Side-chain substitutions in a minibinder against an archaeal dual specificity phosphatase

A tryptophan on a helix of the target, an archaeal protein of the dual specificity phosphatase family, marked one side of this binding site. Nearby loops supplied a second tryptophan and a mix of nonpolar and polar side chains. The binder, 63 residues long, lay across them with two helices.

Target sequence: MADMDEIYKIDDNLYIGAYWPRLNFEKIEEAGITAIVNLMENRHYMPPMGKFAYLYRGFPDNTYPPHEHIEEILNFMHKHIKEKKGKVLVHCAMGISRSGGIIIAWLLKENPSWSWSDAMNYVWNSRQILPAVEIRESILDFFESREGKRRKL

Starting binder sequence: VPPGSPEGRRRAKKRREDEQEAKNIKILLKIVMKAIKKSGGERRAELIKLFRRLKRQLKRLID

This is the structural model for those sequences.
Amino acid sequence: MADMDEIYKIDDNLYIGAYWPRLNFEKIEEAGITAIVNLMENRHYMPPMGKFAYLYRGFPDNTYPPHEHIEEILNFMHKHIKEKKGKVLVHCAMGISRSGGIIIAWLLKENPSWSWSDAMNYVWNSRQILPAVEIRESILDFFESREGKRRKL
Amino acid sequence: VPPGSPEGRRRAKKRREDEQEAKNIKILLKIVMKAIKKSGGERRAELIKLFRRLKRQLKRLID
């Protein structure tokens, strides 16, 4: 990772990035990204009208994201990646903790046999991330509650 | 604890994982410090909080 202020391709449909110092919407469009997830505690911006699907589900770093946020974000990503065959950018302020955690959550959903470490290593090929402990704990708890419910049924 | 035992294997795996995490944190510390030097305002405050968290995590793994 040469500059933490860039957007980074994780795979064909998935990008991670930082808001600071500013998002470059021209570069985002050039990458073919059509959907944006903003995870910052404060929204800070609205994207150019009509150019992007946009989901704002912010929370403070080093806190537990609500399970309903995780679910809504993953559903949005599913719609735009799997259904629409588009590209999604997931970003927070610095592109390390909150967005890193959500990217891992998506990868775990798509790869049920992967551990947290497997997903971390996969992302590290493109971007050095380290989600806060609270974020990891909430995400793992989210999947544990859903997995237990599904398997019991 | 014999290194080939189940407990020995668990301890060796933990050490390898801790070593990798420490290496990763050292990389991130350099990146975050560079960003702090170019930053101000809210961005700088958030980067400094991240830097302090990374340093605490590294210290725990080394100690």

Every structure described here, and every gain, loss or lack of change in binding, was computed rather than measured. Each variant was made from the running best binder and compared with it.

L50E replaced a leucine on binder helix 2 that rested against target M94. Predicted binding got better, and the variant became the running best. E50 lay against target I96, while binder E21 and L54 gained contact with target L130. Binder R53 now packed against target N62 instead of hydrogen bonding to it. The glutamate also sat near the like charge of target D61, so the gain may have come from the surrounding packing rather than from the charge.

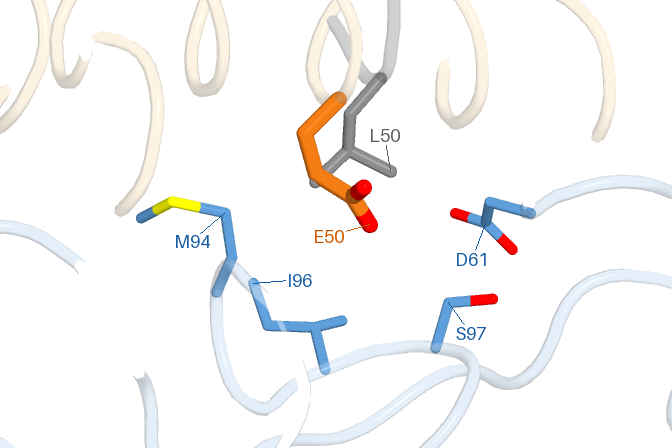
L50E, with the old side chain in gray, the new one in orange, and target D61, M94, I96 and S97 in blue. In every panel, a dashed line is a polar contact in that particular model; a bond that most other predictions lack is treated as absent in the text.

I25W put tryptophan on helix 1, where isoleucine had packed against target L130. The variant was predicted to bind far worse and was dropped. It could not be placed reliably on the target, which suggested that there was too little room for an indole ring beside that leucine.

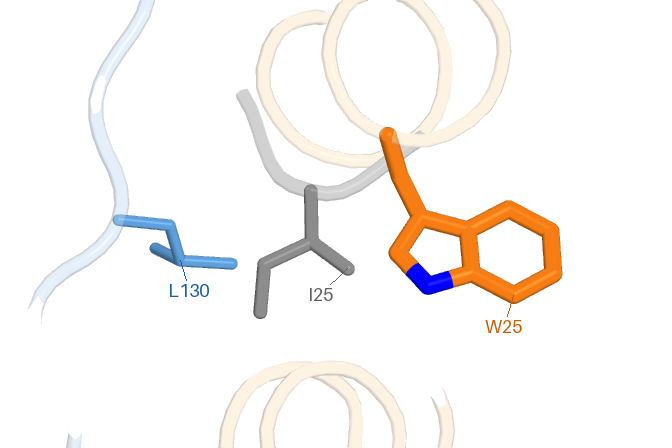
I25W beside target L130.

K34Y changed a helix 1 lysine that only grazed target D3. As modelled, this binder held the target much like the running best, and the substitution was not kept. The tyrosine lay against target M1, but a contact at the very end of the chain apparently added little.

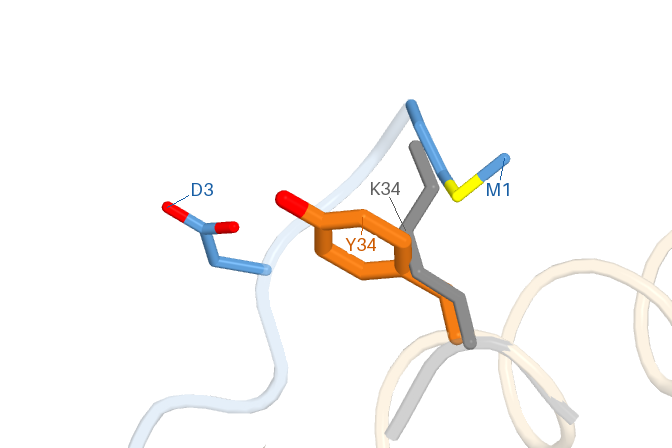
K34Y with target M1 and D3.

E21Y replaced a helix 1 glutamate that touched target L130. Predicted binding stayed about where it was, and E21 remained. The ring reached target M120 as well as L130, while binder Q57 lost its contact with L130, so gain and loss may have cancelled.

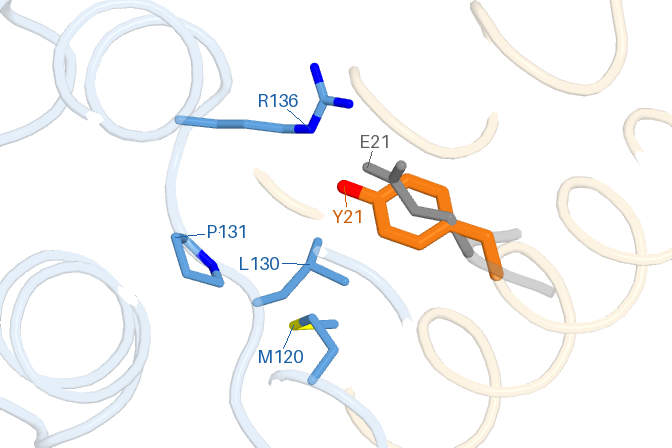
E21Y among target M120, L130, P131 and R136.

R56Q removed the charge of a helix 2 arginine that brushed target N62. The variant was predicted to bind about as well and was not carried forward. The glutamine found no lasting partner, suggesting that the original contact had mattered little.

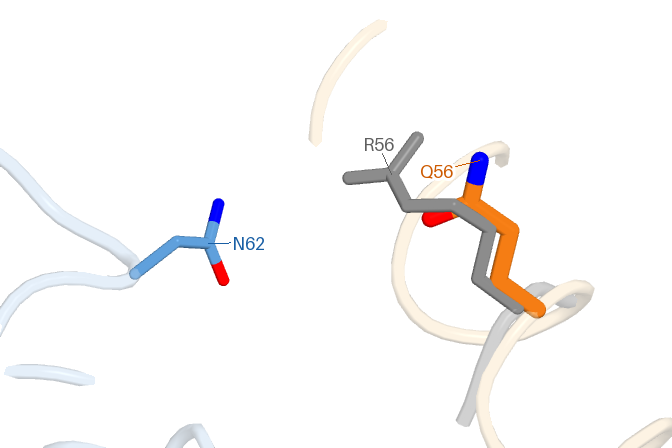
R56Q near target N62.

E42K reversed the charge of a helix 2 residue lying against target W20. The binder was computed to hold the target more tightly, and this became the running best. K42 still lay against W20, while neighboring binder R43 gained a hydrogen bond to the W20 backbone and contact with target M94. Binder E21 left target L130. Lysine formed no salt bridge of its own, so it may have helped by letting this end of the helix settle against the target loops.

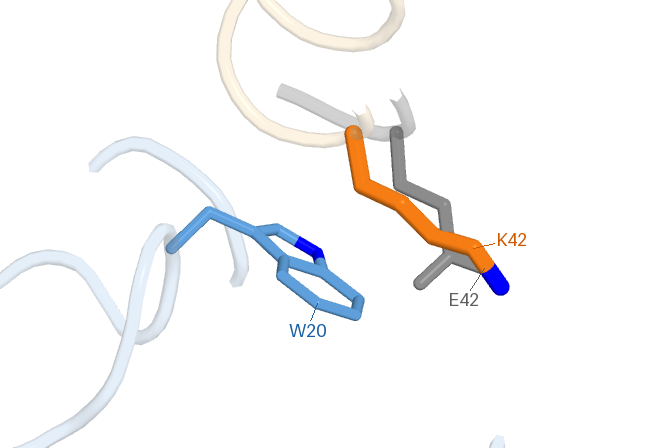
E42K beside target W20.

A35L enlarged a helix 1 alanine that had no lasting target contact in the running best. Predicted binding got worse, and alanine stayed. Leucine found no partner either, and binder R43 lost its hydrogen bond to the backbone of target W20. The extra nonpolar bulk may have disturbed the fit while offering nothing in return.

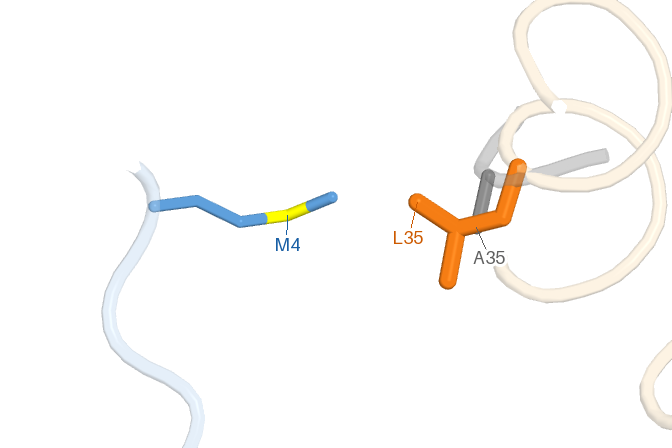
A35L near target M4.

A35N put a polar amide in place of the same unengaged alanine. The variant was predicted to bind about as well and was not kept. Asparagine packed against target M4 and hydrogen bonded to its backbone, and binder L47 also reached M4. Binder R43 again lost its bond to target W20, along with its contact with target M94. Losing that bond was therefore not always costly, perhaps because the new contacts made up for it here.

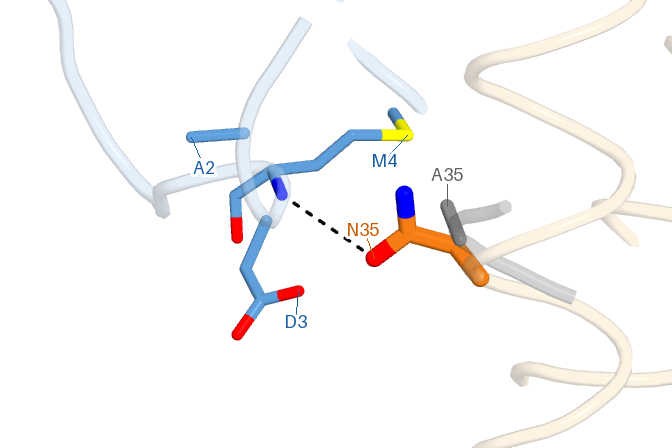
A35N with target A2, D3 and M4.

L28Y changed a helix 1 leucine seated against target Q128 and I129. Modelled binding was far looser, and leucine was retained. No dependable bound arrangement emerged. A likely reading was that the longer, rigid ring and its hydroxyl could not fit where leucine met this loop.

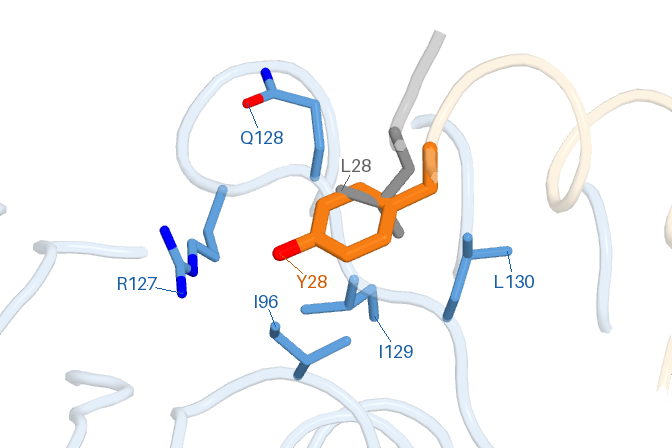
L28Y among target I96, R127, Q128, I129 and L130.

I31Y/E46I altered both helices, where I31 had touched target Q128 and E46 had lain against target W20 and M94. Predicted binding got far worse, and neither substitution was kept. The variant had no reliable placement on the target. Crowding by the tyrosine and a poor fit of the branched isoleucine were both plausible, but their effects could not be separated.

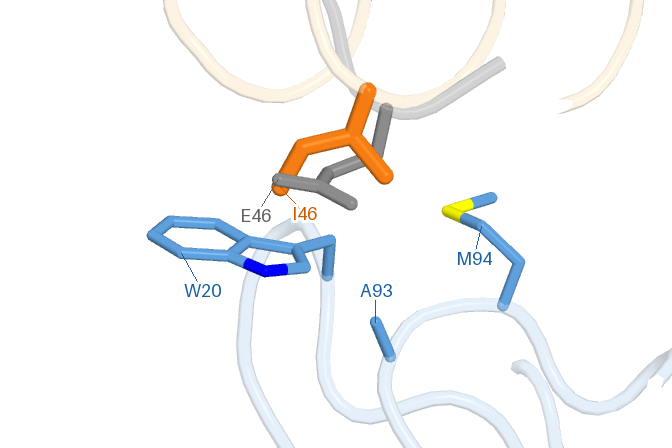
E46I with target W20, A93 and M94.

N24R/R43Y replaced a helix 1 asparagine that touched target W124 and a helix 2 arginine that met target W20, P21 and M94 and bonded to the W20 backbone. The variant was predicted to bind better, and both substitutions entered the running best. R24 kept the W124 contact, extended to target M120 and hydrogen bonded to target N121, while Y43 covered the same residues as the arginine had. Binder L28 gained target I96, and binder R53 formed a salt bridge with target D61 while leaving A132. Binder E46 lost target M94. The longer reach at position 24 was a plausible benefit, though this pair alone could not assign the credit.

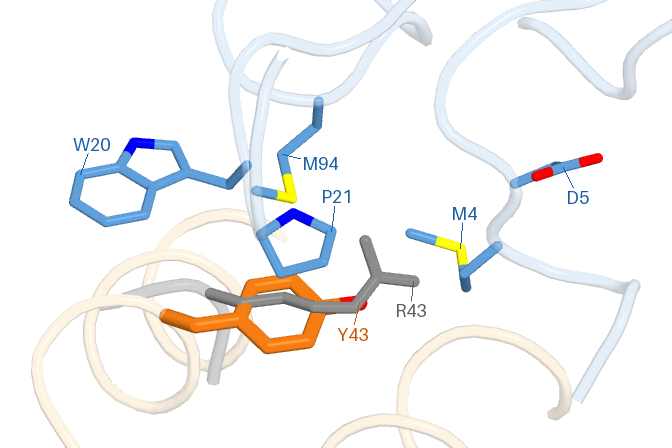
R43Y among target M4, D5, W20, P21 and M94.

K38I replaced a helix 1 lysine that made no persistent contact with the target. Computed binding was about that of the running best, which stayed unchanged. Isoleucine also remained out of contact, so its nonpolar surface presumably had nothing to bury against.

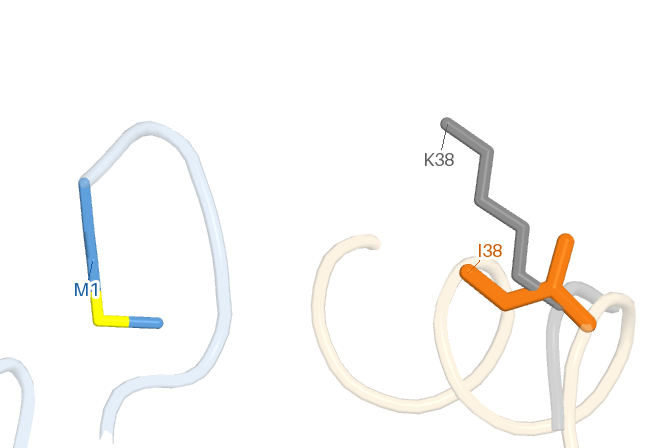
K38I near target M1.

E21L/E50T removed two glutamates. E21 by then formed a salt bridge with target R136, and E50 lay against target I96, close to D61. Predicted binding got worse, and both glutamates stayed. L21 packed against target L130, T50 only skimmed target M94 and I96, and binder Q57 lost target V133. The missing salt bridge, the shorter side chain at position 50, or both may have outweighed any relief of charge repulsion.

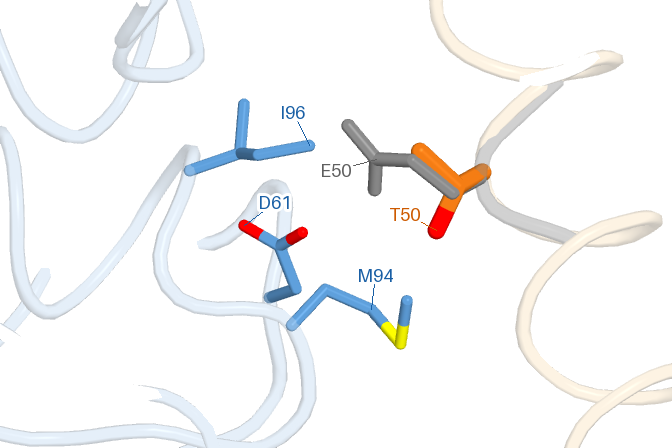
E50T with target D61, M94 and I96.

K38R kept the positive charge of the unengaged helix 1 lysine on a longer side chain. The variant was predicted to bind about as well and was set aside. Arginine just reached target D3, and binder E17 lost contact with target L153. As with isoleucine, position 38 seemed too peripheral to matter much.

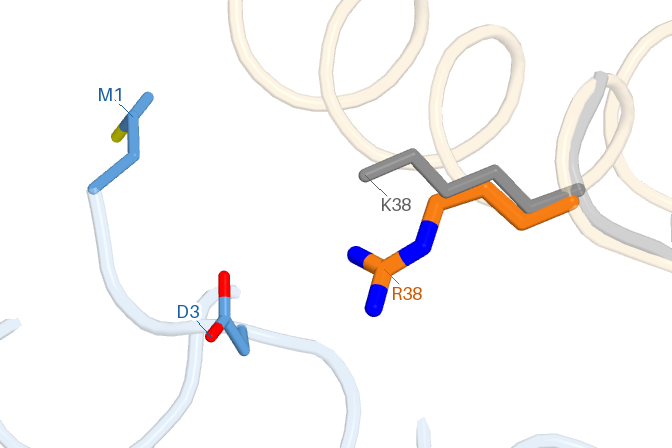
K38R with target M1 and D3.

R24Y replaced the arginine that lay across target M120 and W124 and hydrogen bonded to N121. This binder was expected to hold the target much like the running best, so R24 remained. Tyrosine reproduced both the packing and the hydrogen bond, suggesting that reach and a polar tip counted for more here than positive charge.

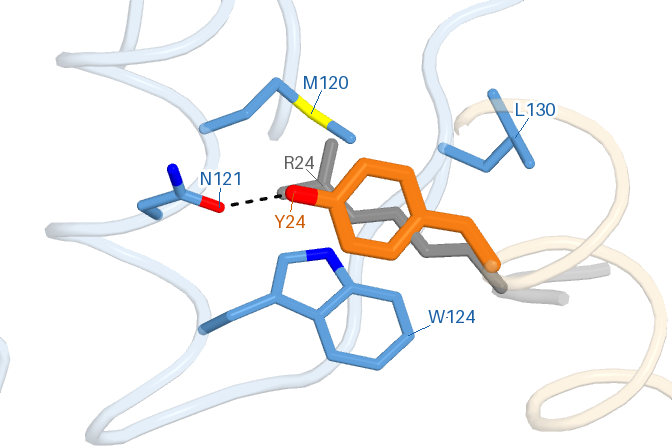
R24Y among target M120, N121, W124 and L130.

R24N/E50V returned that same arginine to the starting asparagine and put valine in place of the glutamate beside target I96 and D61. Predicted binding got worse, and the pair was dropped. N24 touched only target W124, and V50 lay against target M94. The salt bridge from binder R53 to target D61 disappeared, as did the contacts of binder L28 with target I96 and binder E17 with target L153. Either substitution could have contributed, since both positions fell back to their starting contacts.

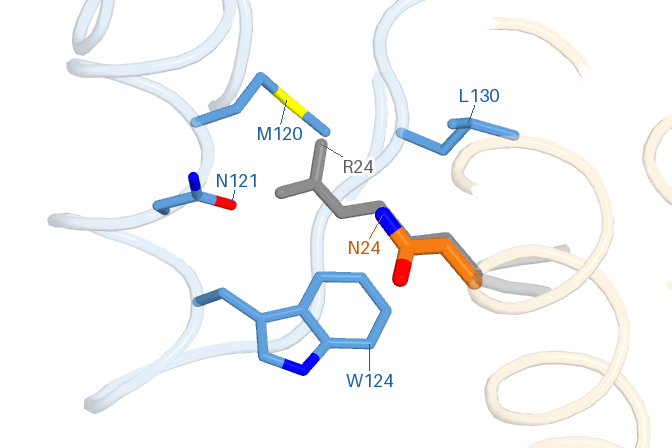
R24N among target M120, N121, W124 and L130.

Y43R/L54S changed two helix 2 residues, the tyrosine against target W20, P21 and M94 and the leucine against target L130. The variant was predicted to bind about as well and was not adopted. R43 formed a salt bridge with target E6, bonded to the W20 backbone and packed against W20 and M94, while S54 hardly reached L130. Binder Q20 and R24 gained hydrogen bonds to target S117, and binder E46 regained target M94. Against that, binder L28 left target I96, and binder R53 lost target D61 and N62. New polar contacts may have balanced the losses, so neither substitution could be called neutral on its own.

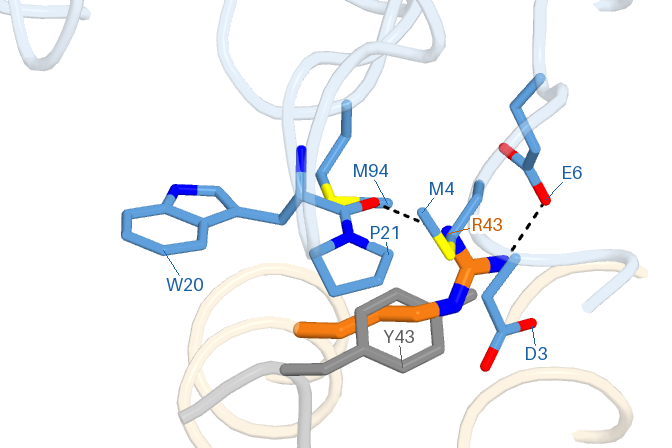
Y43R among target D3, M4, E6, W20, P21 and M94.

L47V/R53E shortened a helix 2 leucine resting on target M94 and reversed the charge of an arginine on the same helix. That arginine had paired with target D61, touched N62 and hydrogen bonded to the L130 backbone. Modelled binding was far looser, and the running best stood. V47 scarcely met M94, and E53 kept only the N62 contact. Binder L54 and Q57 also came away from target L130 and V133, respectively. Glutamate could neither pair with an aspartate nor donate the backbone hydrogen bond, which made it a likely cause, although the thinner packing at position 47 may have shared the blame.

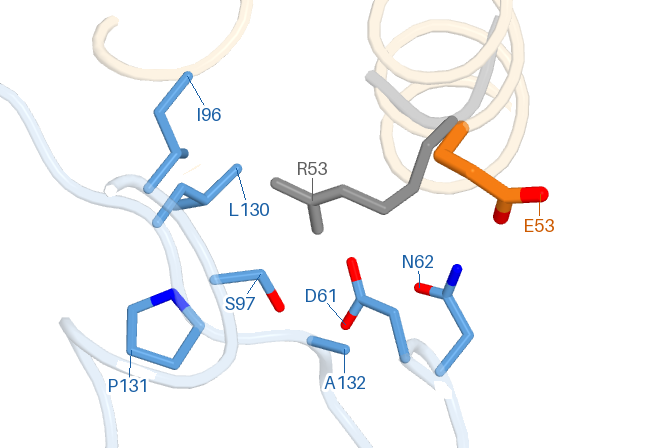
R53E with target D61, N62, I96, S97, L130, P131 and A132.

The best design overall carried N24R/E42K/R43Y/L50E. It was predicted to bind far better than the start, and its interface was modelled with confidence.

Final binder sequence: VPPGSPEGRRRAKKRREDEQEAKRIKILLKIVMKAIKKSGGKYRAELIKEFRRLKRQLKRLID

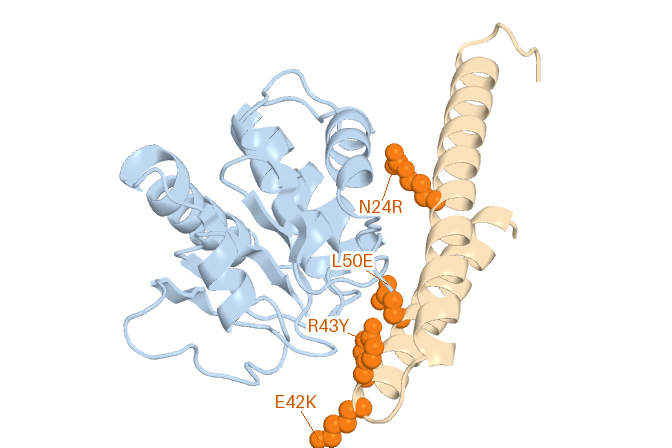
The whole final complex, with the target in pale blue, the binder in pale orange and the side chains that differ from the start as orange spheres.

On binder helix 1, the predictions favored medium-sized aliphatic side chains at the center of the interface: I25 against target L130, I27 against target W124, L28 among target I96, W124, Q128 and L130, and I31 against target M4 and Q128. Position 24 suited a long side chain with a polar tip, either arginine or tyrosine, able to cover target M120 and W124 and bond to N121. Binder E21 paired with target R136 in the final design, although tyrosine had been tolerated there earlier.

On helix 2, they favored lysine over glutamate at position 42 beside target W20, and tyrosine or possibly arginine at 43 against target W20 and M94. Glutamate did better than leucine at 50, despite the nearby target D61. The best design also kept E46 against target W20, L47 against target M94, and R53 linking target D61 to the L130 backbone.

The predictions argued against large aromatics at binder positions 25 and 28 and leucine at 35. They also disfavored I31Y/E46I, L47V/R53E, E21L/E50T and R24N/E50V, each judged only as a pair. The substitutions tried at the peripheral positions 34, 38 and 56 made little difference to expected binding.